Client: I have a 72-residue minibinder for the ArnR1-like winged helix-turn-helix domain-containing protein from a Nitrososphaerota archaeon. How does it sit?

Target: MKYRGRMEIIAMILQTAAEGTTKTRIMYAAYLSFQQVNDYLEFLQENDLLQYENETGFYRVTEKGYTFLRISNELNDLTSFKNSVFNDTFGI

Starting design: MSRTEEIIERVEEDAEELIEFLILNPEQDEEDKIQDFIDNAIDEYGDEINDEIKEAIEEQIKRIRERIEEAR

Modelled complex:
């Protein structure tokens, strides 16, 4: 599996949890090990990007998490341009 | 539905999700993912795991292995 950046993994988790989901679904959808998913969920909850809903056992994206996901998607759109020439020009 | 039955149902759903994941991703290490499934169940249910739930987890592990073998 090719390397995935931390921001890419966070975006995958938030997309999966947008309508509420379980830890198991997050683990498989984002291709994470048990230890990785626990680390990411802890980090996301500590930073208020994700919250755990005791009533359902679901993880749900917070308002801040939706903002993060939107910005991440906008960044991904920028990198899908033909940016090899662009990156060479602004490589500094 | 009792709490035990609720947990068993969730374990069965988790197992089915793992089966589908492994079928779609044959490069993934089957035994490593089975260990993740076990570790997750222990983490989520902890003290609530009784003998009936343990038996259900063991049955699902067998089912996962059988379903993946059949898919190959």
């Amino acid at each position: 599996m090719k390397y995935r950046g931390r921001m890419e993994i966070i975006a995958m988790i938030l997309q999966t949890a947008a309508e509420g989901t379980t830890k198991t679904r997050i683990m498989y959808a984002a291709y994470l090990s048990f230890q990785q998913v626990n680390d990411y969920l802890e980090f996301l909850q500590e930073n208020d990007l994700l919250q755990y809903e005791n009533e359902t056992g679901f993880y749900r994206v917070t308002e801040k998490g939706y903002t993060f996901l939107r910005i991440s998607n906008e960044l991904n759109d920028l990198t899908s341009f033909k940016n090899s020439v662009f990156n060479d020009t602004f490589g500094i | 539905m009792s709490r035990t039955e609720e947990i068993i149902e969730r374990v069965e759903e988790d197992a089915e999700e793992l089966i589908e994941f492994l079928i779609l991703n044959p490069e993934q290490d089957e035994e490593d993912k089975i260990q993740d499934f076990i570790d997750n169940a222990i983490d989520e249910y902890g003290d609530e795991i009784n003998d009936e739930i343990k038996e259900a987890i063991e049955e699902q592990i067998k089912r996962i292995r059988e379903r993946i073998e059949e898919a190959r």

Consultant: All structures and binding effects here are computed predictions, not laboratory measurements. The binder's first helix lays Asp14, Glu17, Leu18 and Phe21 along the target's Thr24, Arg25, Tyr28 and Tyr31, and its loop residue Asn25 also meets Tyr31. Its second helix covers the target's Phe34 and reaches Lys23. The best design so far serves as the parent for each set of binder substitutions.

Client: Does R10E+E17D+D36Q+D43E bring about stronger binding than the parent's?

Consultant: No, predicted binding weakens sharply, and no reliable pose emerges. In the parent, Glu17 forms a salt bridge with the target's Arg25, and Asp36 hydrogen-bonds to the backbone of the target's Phe34. Changing their reach may disrupt both, but no single substitution can be blamed.

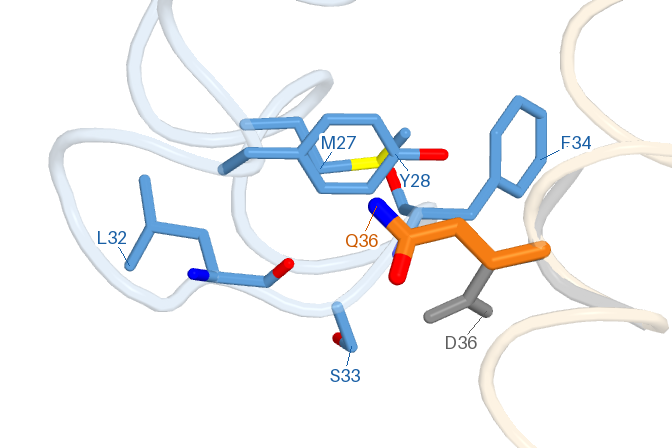
D36Q overlaid on the parent's pose near target Ser33 and Phe34, with the old side chain gray, the new one orange and target residues blue. Each close-up shows one of several predicted models, with close polar atoms joined by dashes; the text follows the consensus of the predictions, so the two can differ.

Client: Is E17W+N25F+D36V an improvement?

Consultant: No, it's a big predicted step backward, with the placement uncertain. Hydrophobic side chains replace polar ones that bond to the target's Arg25, Tyr31 and Phe34 backbone, which may sacrifice too much at once.

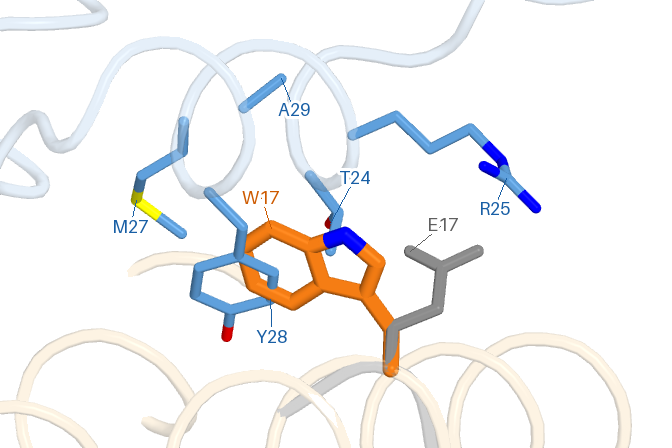
E17W overlaid on the parent's pose, near target Arg25 and Tyr28.

Client: Does L18A+F21L+D36G still hold onto the target as well?

Consultant: No, it is predicted to hold far less well, without a settled pose. The parent's Leu18 and Phe21 cover the target's Tyr28, and smaller side chains probably leave gaps. Glycine also removes the binder's Asp36 carboxylate and tends to loosen helices.

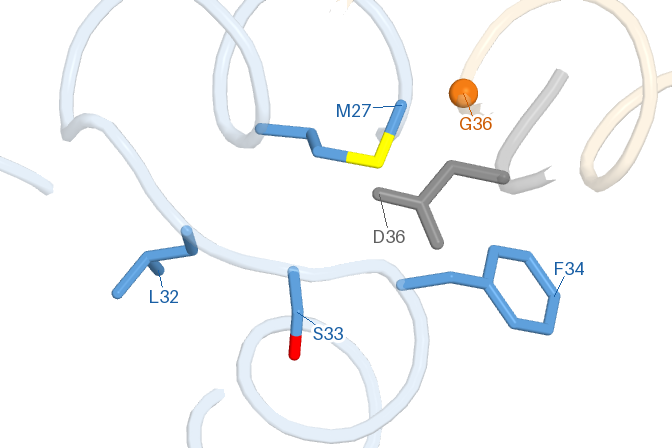
D36G beside target Met27, Ser33 and Phe34.

Client: What does E17L+N40H+I42K do to binding?

Consultant: Improvement, as predicted, so this becomes the parent. The binder's Leu17 gives up the salt bridge but lies against the target's Thr24, Arg25 and Tyr28. His40 trades a hydrogen bond to the target's Thr24 for contact with Lys23, staying against Phe34. The binder's Lys42 makes no lasting contact. Better nonpolar packing may explain the gain, though the credit can't be divided.

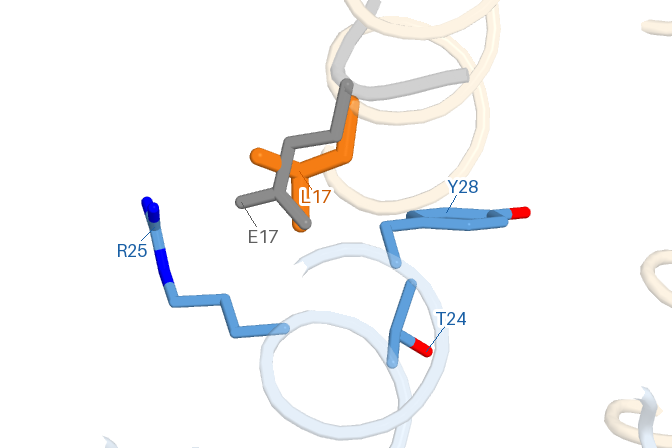
E17L among target Thr24, Arg25 and Tyr28.

Client: Does D14N+F21Y+E44D retain, exceed or fall short of the parent's binding?

Consultant: It falls far short in the prediction, with no dependable pose. The parent's Asp14 and Glu44 hydrogen-bond to the target's Thr24 and Tyr52 respectively, and Phe21 rests against target Tyr28 and Tyr31. Even these modest changes in charge, bulk and reach may upset that fit.

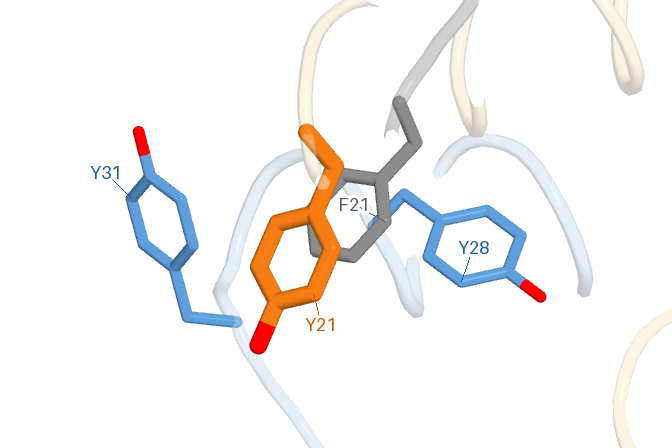
F21Y beside target Tyr28 and Tyr31.

Client: Can R10H+D14E+I23L+D43E out-bind the parent?

Consultant: Yes, it is predicted to, and it becomes the parent. The binder's Glu14 keeps the hydrogen bond to target Thr24. Glu43 keeps the salt bridge to target Lys23 and contact with Phe34, and adds a hydrogen bond to Asn38, plausibly through its longer reach. The binder's His10 and Leu23 make no steady contact. The gain belongs to the set.

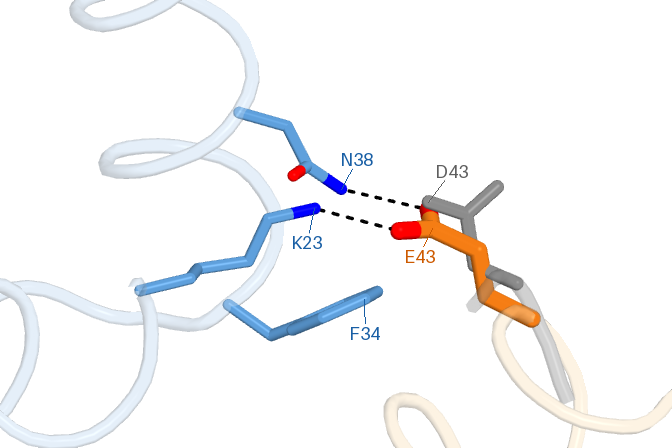
D43E with target Lys23, Phe34 and Asn38.

Client: Does Q28R strengthen binding?

Consultant: No, modelled binding weakens greatly and the pose becomes uncertain. The parent's Gln28, in the loop, only grazes the target's Tyr31, so the contacts don't explain a loss this large.

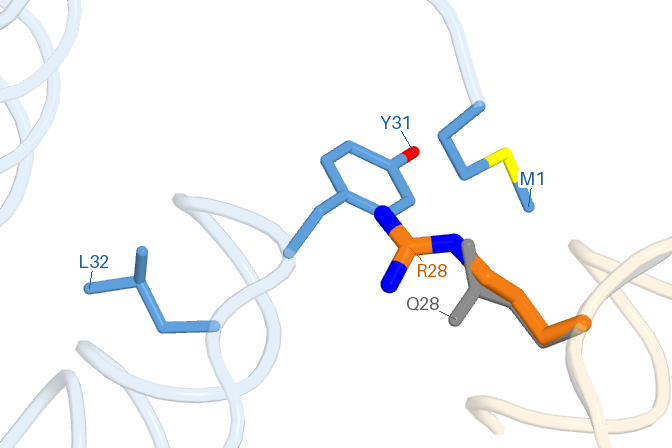
Q28R overlaid on the parent's pose, near target Met1, Tyr31 and Leu32.

Client: Is E14Y+N25F+Q28V+H40E an improvement?

Consultant: No, it's a large computed setback, lacking a trustworthy pose. In this parent, both Glu14 and His40 hydrogen-bond to the target's Thr24, while Asn25 bonds to the target's Tyr31. Replacing them together probably dismantles that polar anchoring.

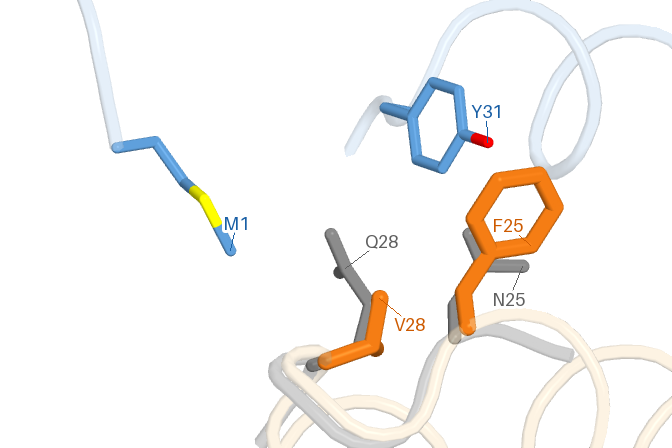
N25F and Q28V overlaid on the parent's pose, near target Met1 and Tyr31.

Client: Does E14D+L17T+L18E+Q28F hold on as well as the parent?

Consultant: No, its expected hold is much weaker, and its position is unclear. The parent's Leu17 and Leu18 both lie against the target's Tyr28. A small polar threonine and a charged glutamate likely cover that ring poorly, though the other substitutions may contribute.

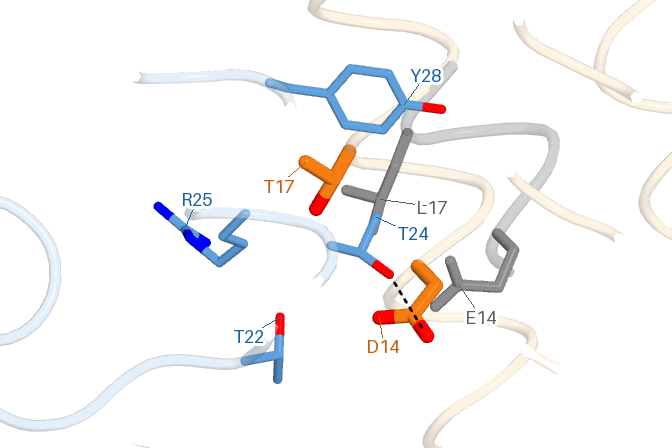
L17T and E14D near target Thr24, Arg25 and Tyr28.

Client: A verdict on the effect of Y45F?

Consultant: Improvement, by prediction, and it is carried forward as the parent. Neither the binder's Tyr45 nor Phe45 touches the target steadily, so contacts offer no explanation. Removing the hydroxyl might help the binder's own helices pack.

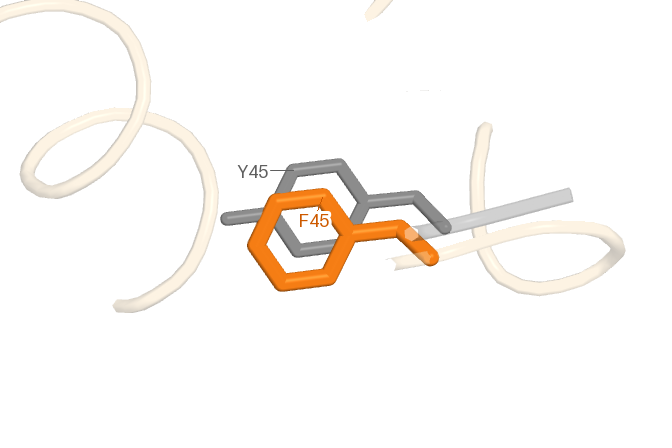
Y45F, with no target residue close enough to draw.

Client: Does F21E retain, exceed or fall short of the parent's binding?

Consultant: It is predicted to fall far short, with no convincing pose. The binder's Phe21 nestles against the target's Tyr28 and Tyr31. Glutamate swaps that ring for a charge that prefers water, suggesting this patch needs a hydrophobic partner.

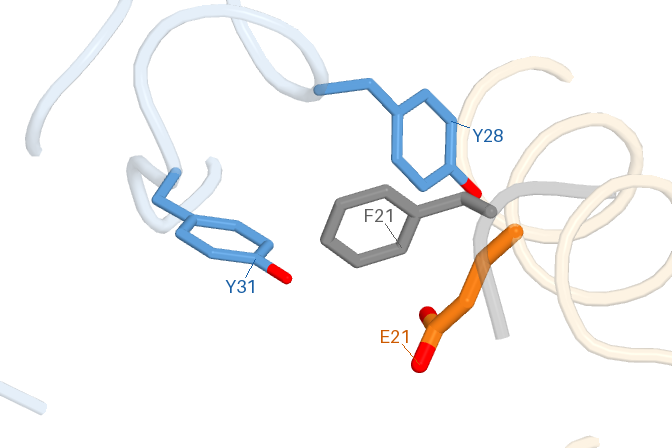
F21E beside target Tyr28 and Tyr31.

Client: Can Q28V+K33I+H40T out-bind the parent?

Consultant: No, its modelled binding is far weaker and its placement unresolved. The parent's Lys33 lies along the target's Tyr28 and hydrogen-bonds to the Leu32 backbone, a bond isoleucine's side chain cannot make. Threonine may also be too short to replace the binder's His40 at target Thr24 and Phe34.

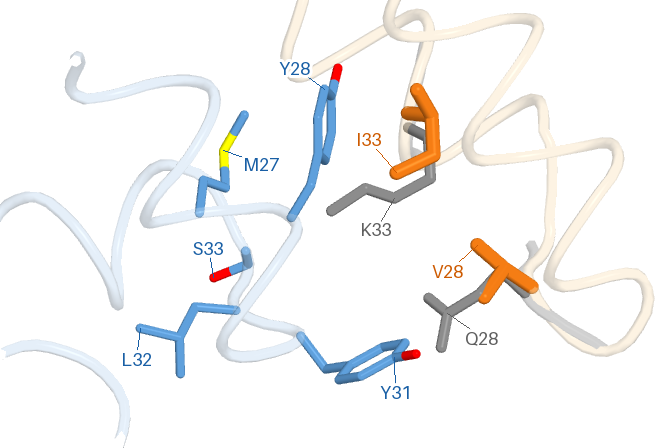
K33I and Q28V overlaid on the parent's pose, near target Tyr28, Tyr31 and Leu32.

Client: Does H40N bring about stronger binding?

Consultant: No, predicted binding drops steeply. The binder's Asn40 still touches the target's Phe34 but loses histidine's hydrogen bond to Thr24. Asparagine makes that bond in the starting design, so histidine's advantage probably depends on the surrounding substitutions.

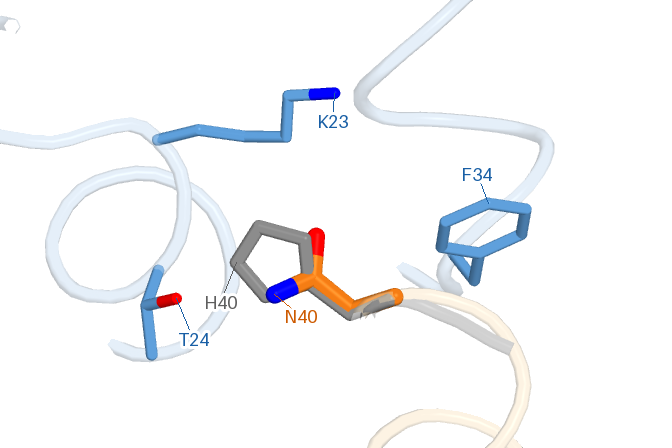
H40N with target Lys23, Thr24 and Phe34.

Client: Is E14D+L18S+F21W an improvement?

Consultant: No, the prediction is a long step backward, without a clear pose. Serine offers the target's Tyr28 less nonpolar surface than the parent's Leu18, and tryptophan may crowd the spot that Phe21 fills. The shorter acid facing target Thr24 could also contribute.

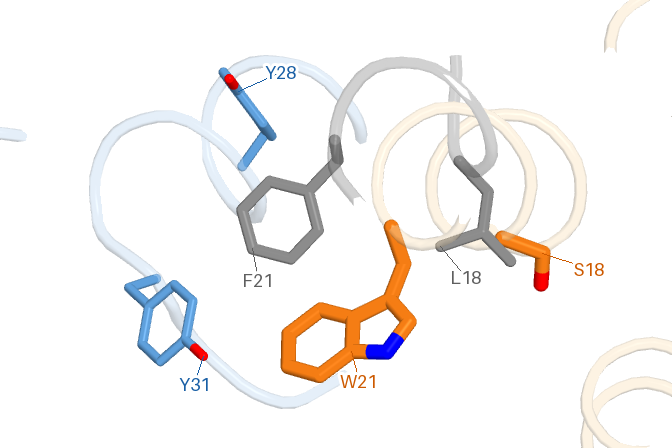
F21W and L18S beside target Tyr28 and Tyr31.

Client: Does F21Y+D39I+H40N keep as good a hold?

Consultant: No, its computed hold is far poorer, and no pose is dependable. The parent's Asp39 and His40 both touch the target's Phe34. Since H40N alone is predicted to be costly, this says little about the binder's Ile39 or Tyr21.

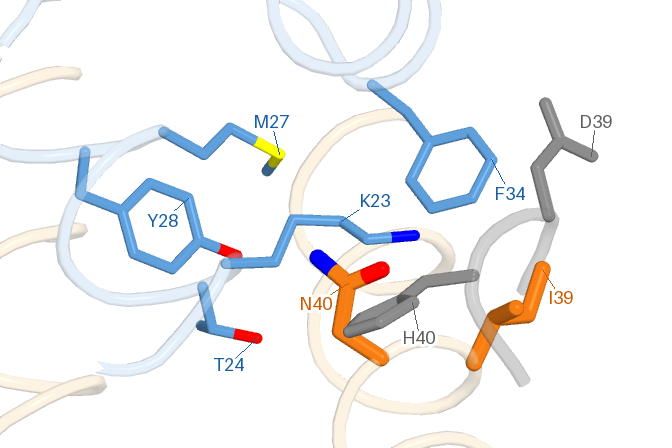
H40N and D39I near target Lys23, Thr24 and Phe34.

Client: Sum up the effect of D36M.

Consultant: Decline, a steep predicted one that leaves the pose in doubt. The parent's Asp36 sits against the target's Ser33 and Phe34 and accepts a hydrogen bond from the Phe34 backbone. Methionine is a poor acceptor. The earlier losses involving glutamine, valine and glycine here also fit a need for a short carboxylate.

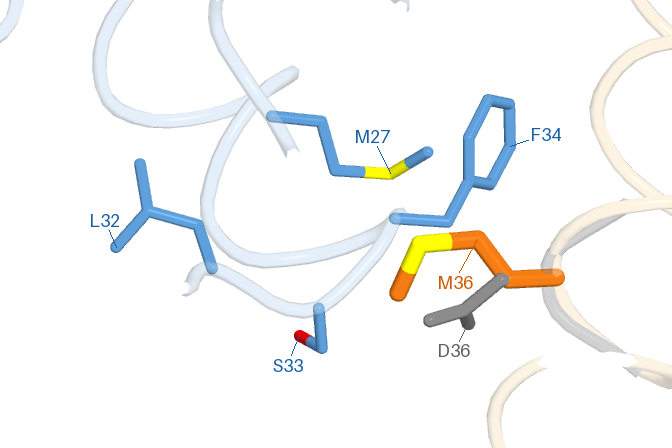
D36M overlaid on the parent's pose, near target Met27, Ser33 and Phe34.

Client: Does L17K retain, exceed or fall short of the parent's binding?

Consultant: It falls far short, as modelled. Of leucine's packing against target Thr24, Arg25 and Tyr28, lysine keeps only Thr24, and it brings a positive charge close to Arg25. The binder's Lys33 also loses contact with target Tyr28. Repulsion and lost packing are the likely causes.

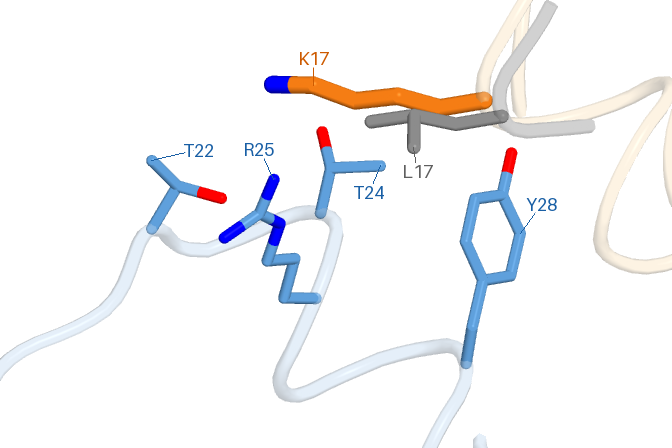
L17K near target Thr24, Arg25 and Tyr28.

Client: Can E14D out-bind the parent?

Consultant: No, it is predicted to bind far more weakly. The binder's Asp14 touches and hydrogen-bonds to the target's Thr24 just as Glu14 does, so the contacts don't account for the difference.

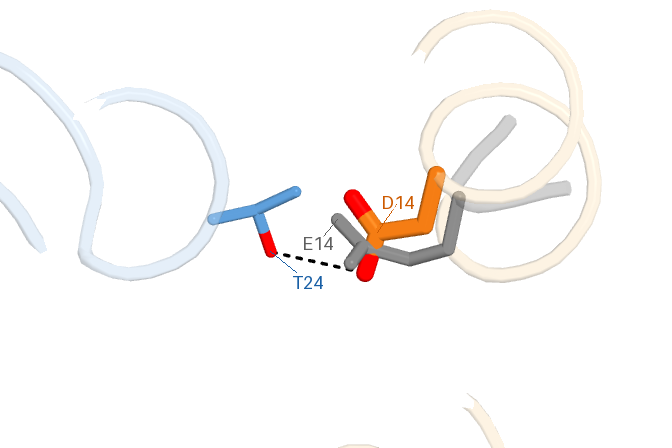
E14D beside target Thr24.

Client: Which design is best overall?

Consultant: The one combining E17L+N40H+I42K, R10H+D14E+I23L+D43E and Y45F. Its interface is confidently modelled, and its predicted binding is far better than the starting design's.

Final design: MSRTEEIIEHVEEEAELLIEFLLLNPEQDEEDKIQDFIDHAKEEFGDEINDEIKEAIEEQIKRIRERIEEAR

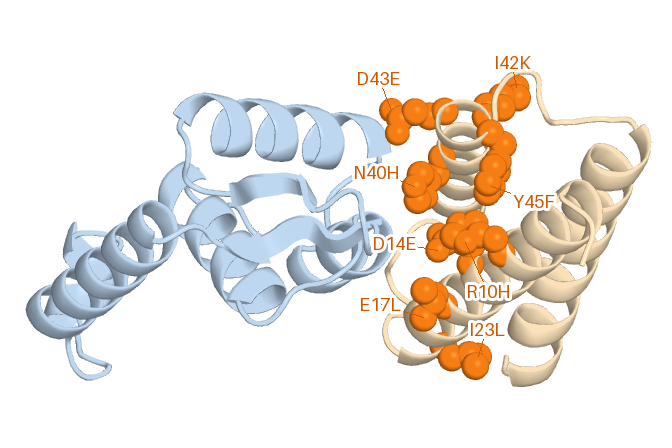
The whole final complex, with the target pale blue, the binder pale orange and side chains that differ from the start as orange spheres.

Client: What does this target want from a binder?

Consultant: The predictions favor hydrophobic cover for the target's Tyr28 and Tyr31, supplied by the binder's Leu17, Leu18 and Phe21. Around it they favor well-placed polar groups: binder Glu14 and His40 at target Thr24, binder Asp36 at the target's Phe34 backbone, and binder Glu43 at target Lys23 and Asn38. The binder's Asn25 and Lys33 add hydrogen bonds and Asp39 adds packing, though these, like Leu18 and Glu43, are never changed alone. Away from the interface, binder position 45 favors phenylalanine over tyrosine.

On the binder, the predictions argue against a positive charge at 17, an acid at 21, arginine at 28 and replacing Asp36. They also disfavor returning to Asp14 or Asn40 in the final design, where even a similar side chain carries a large predicted cost.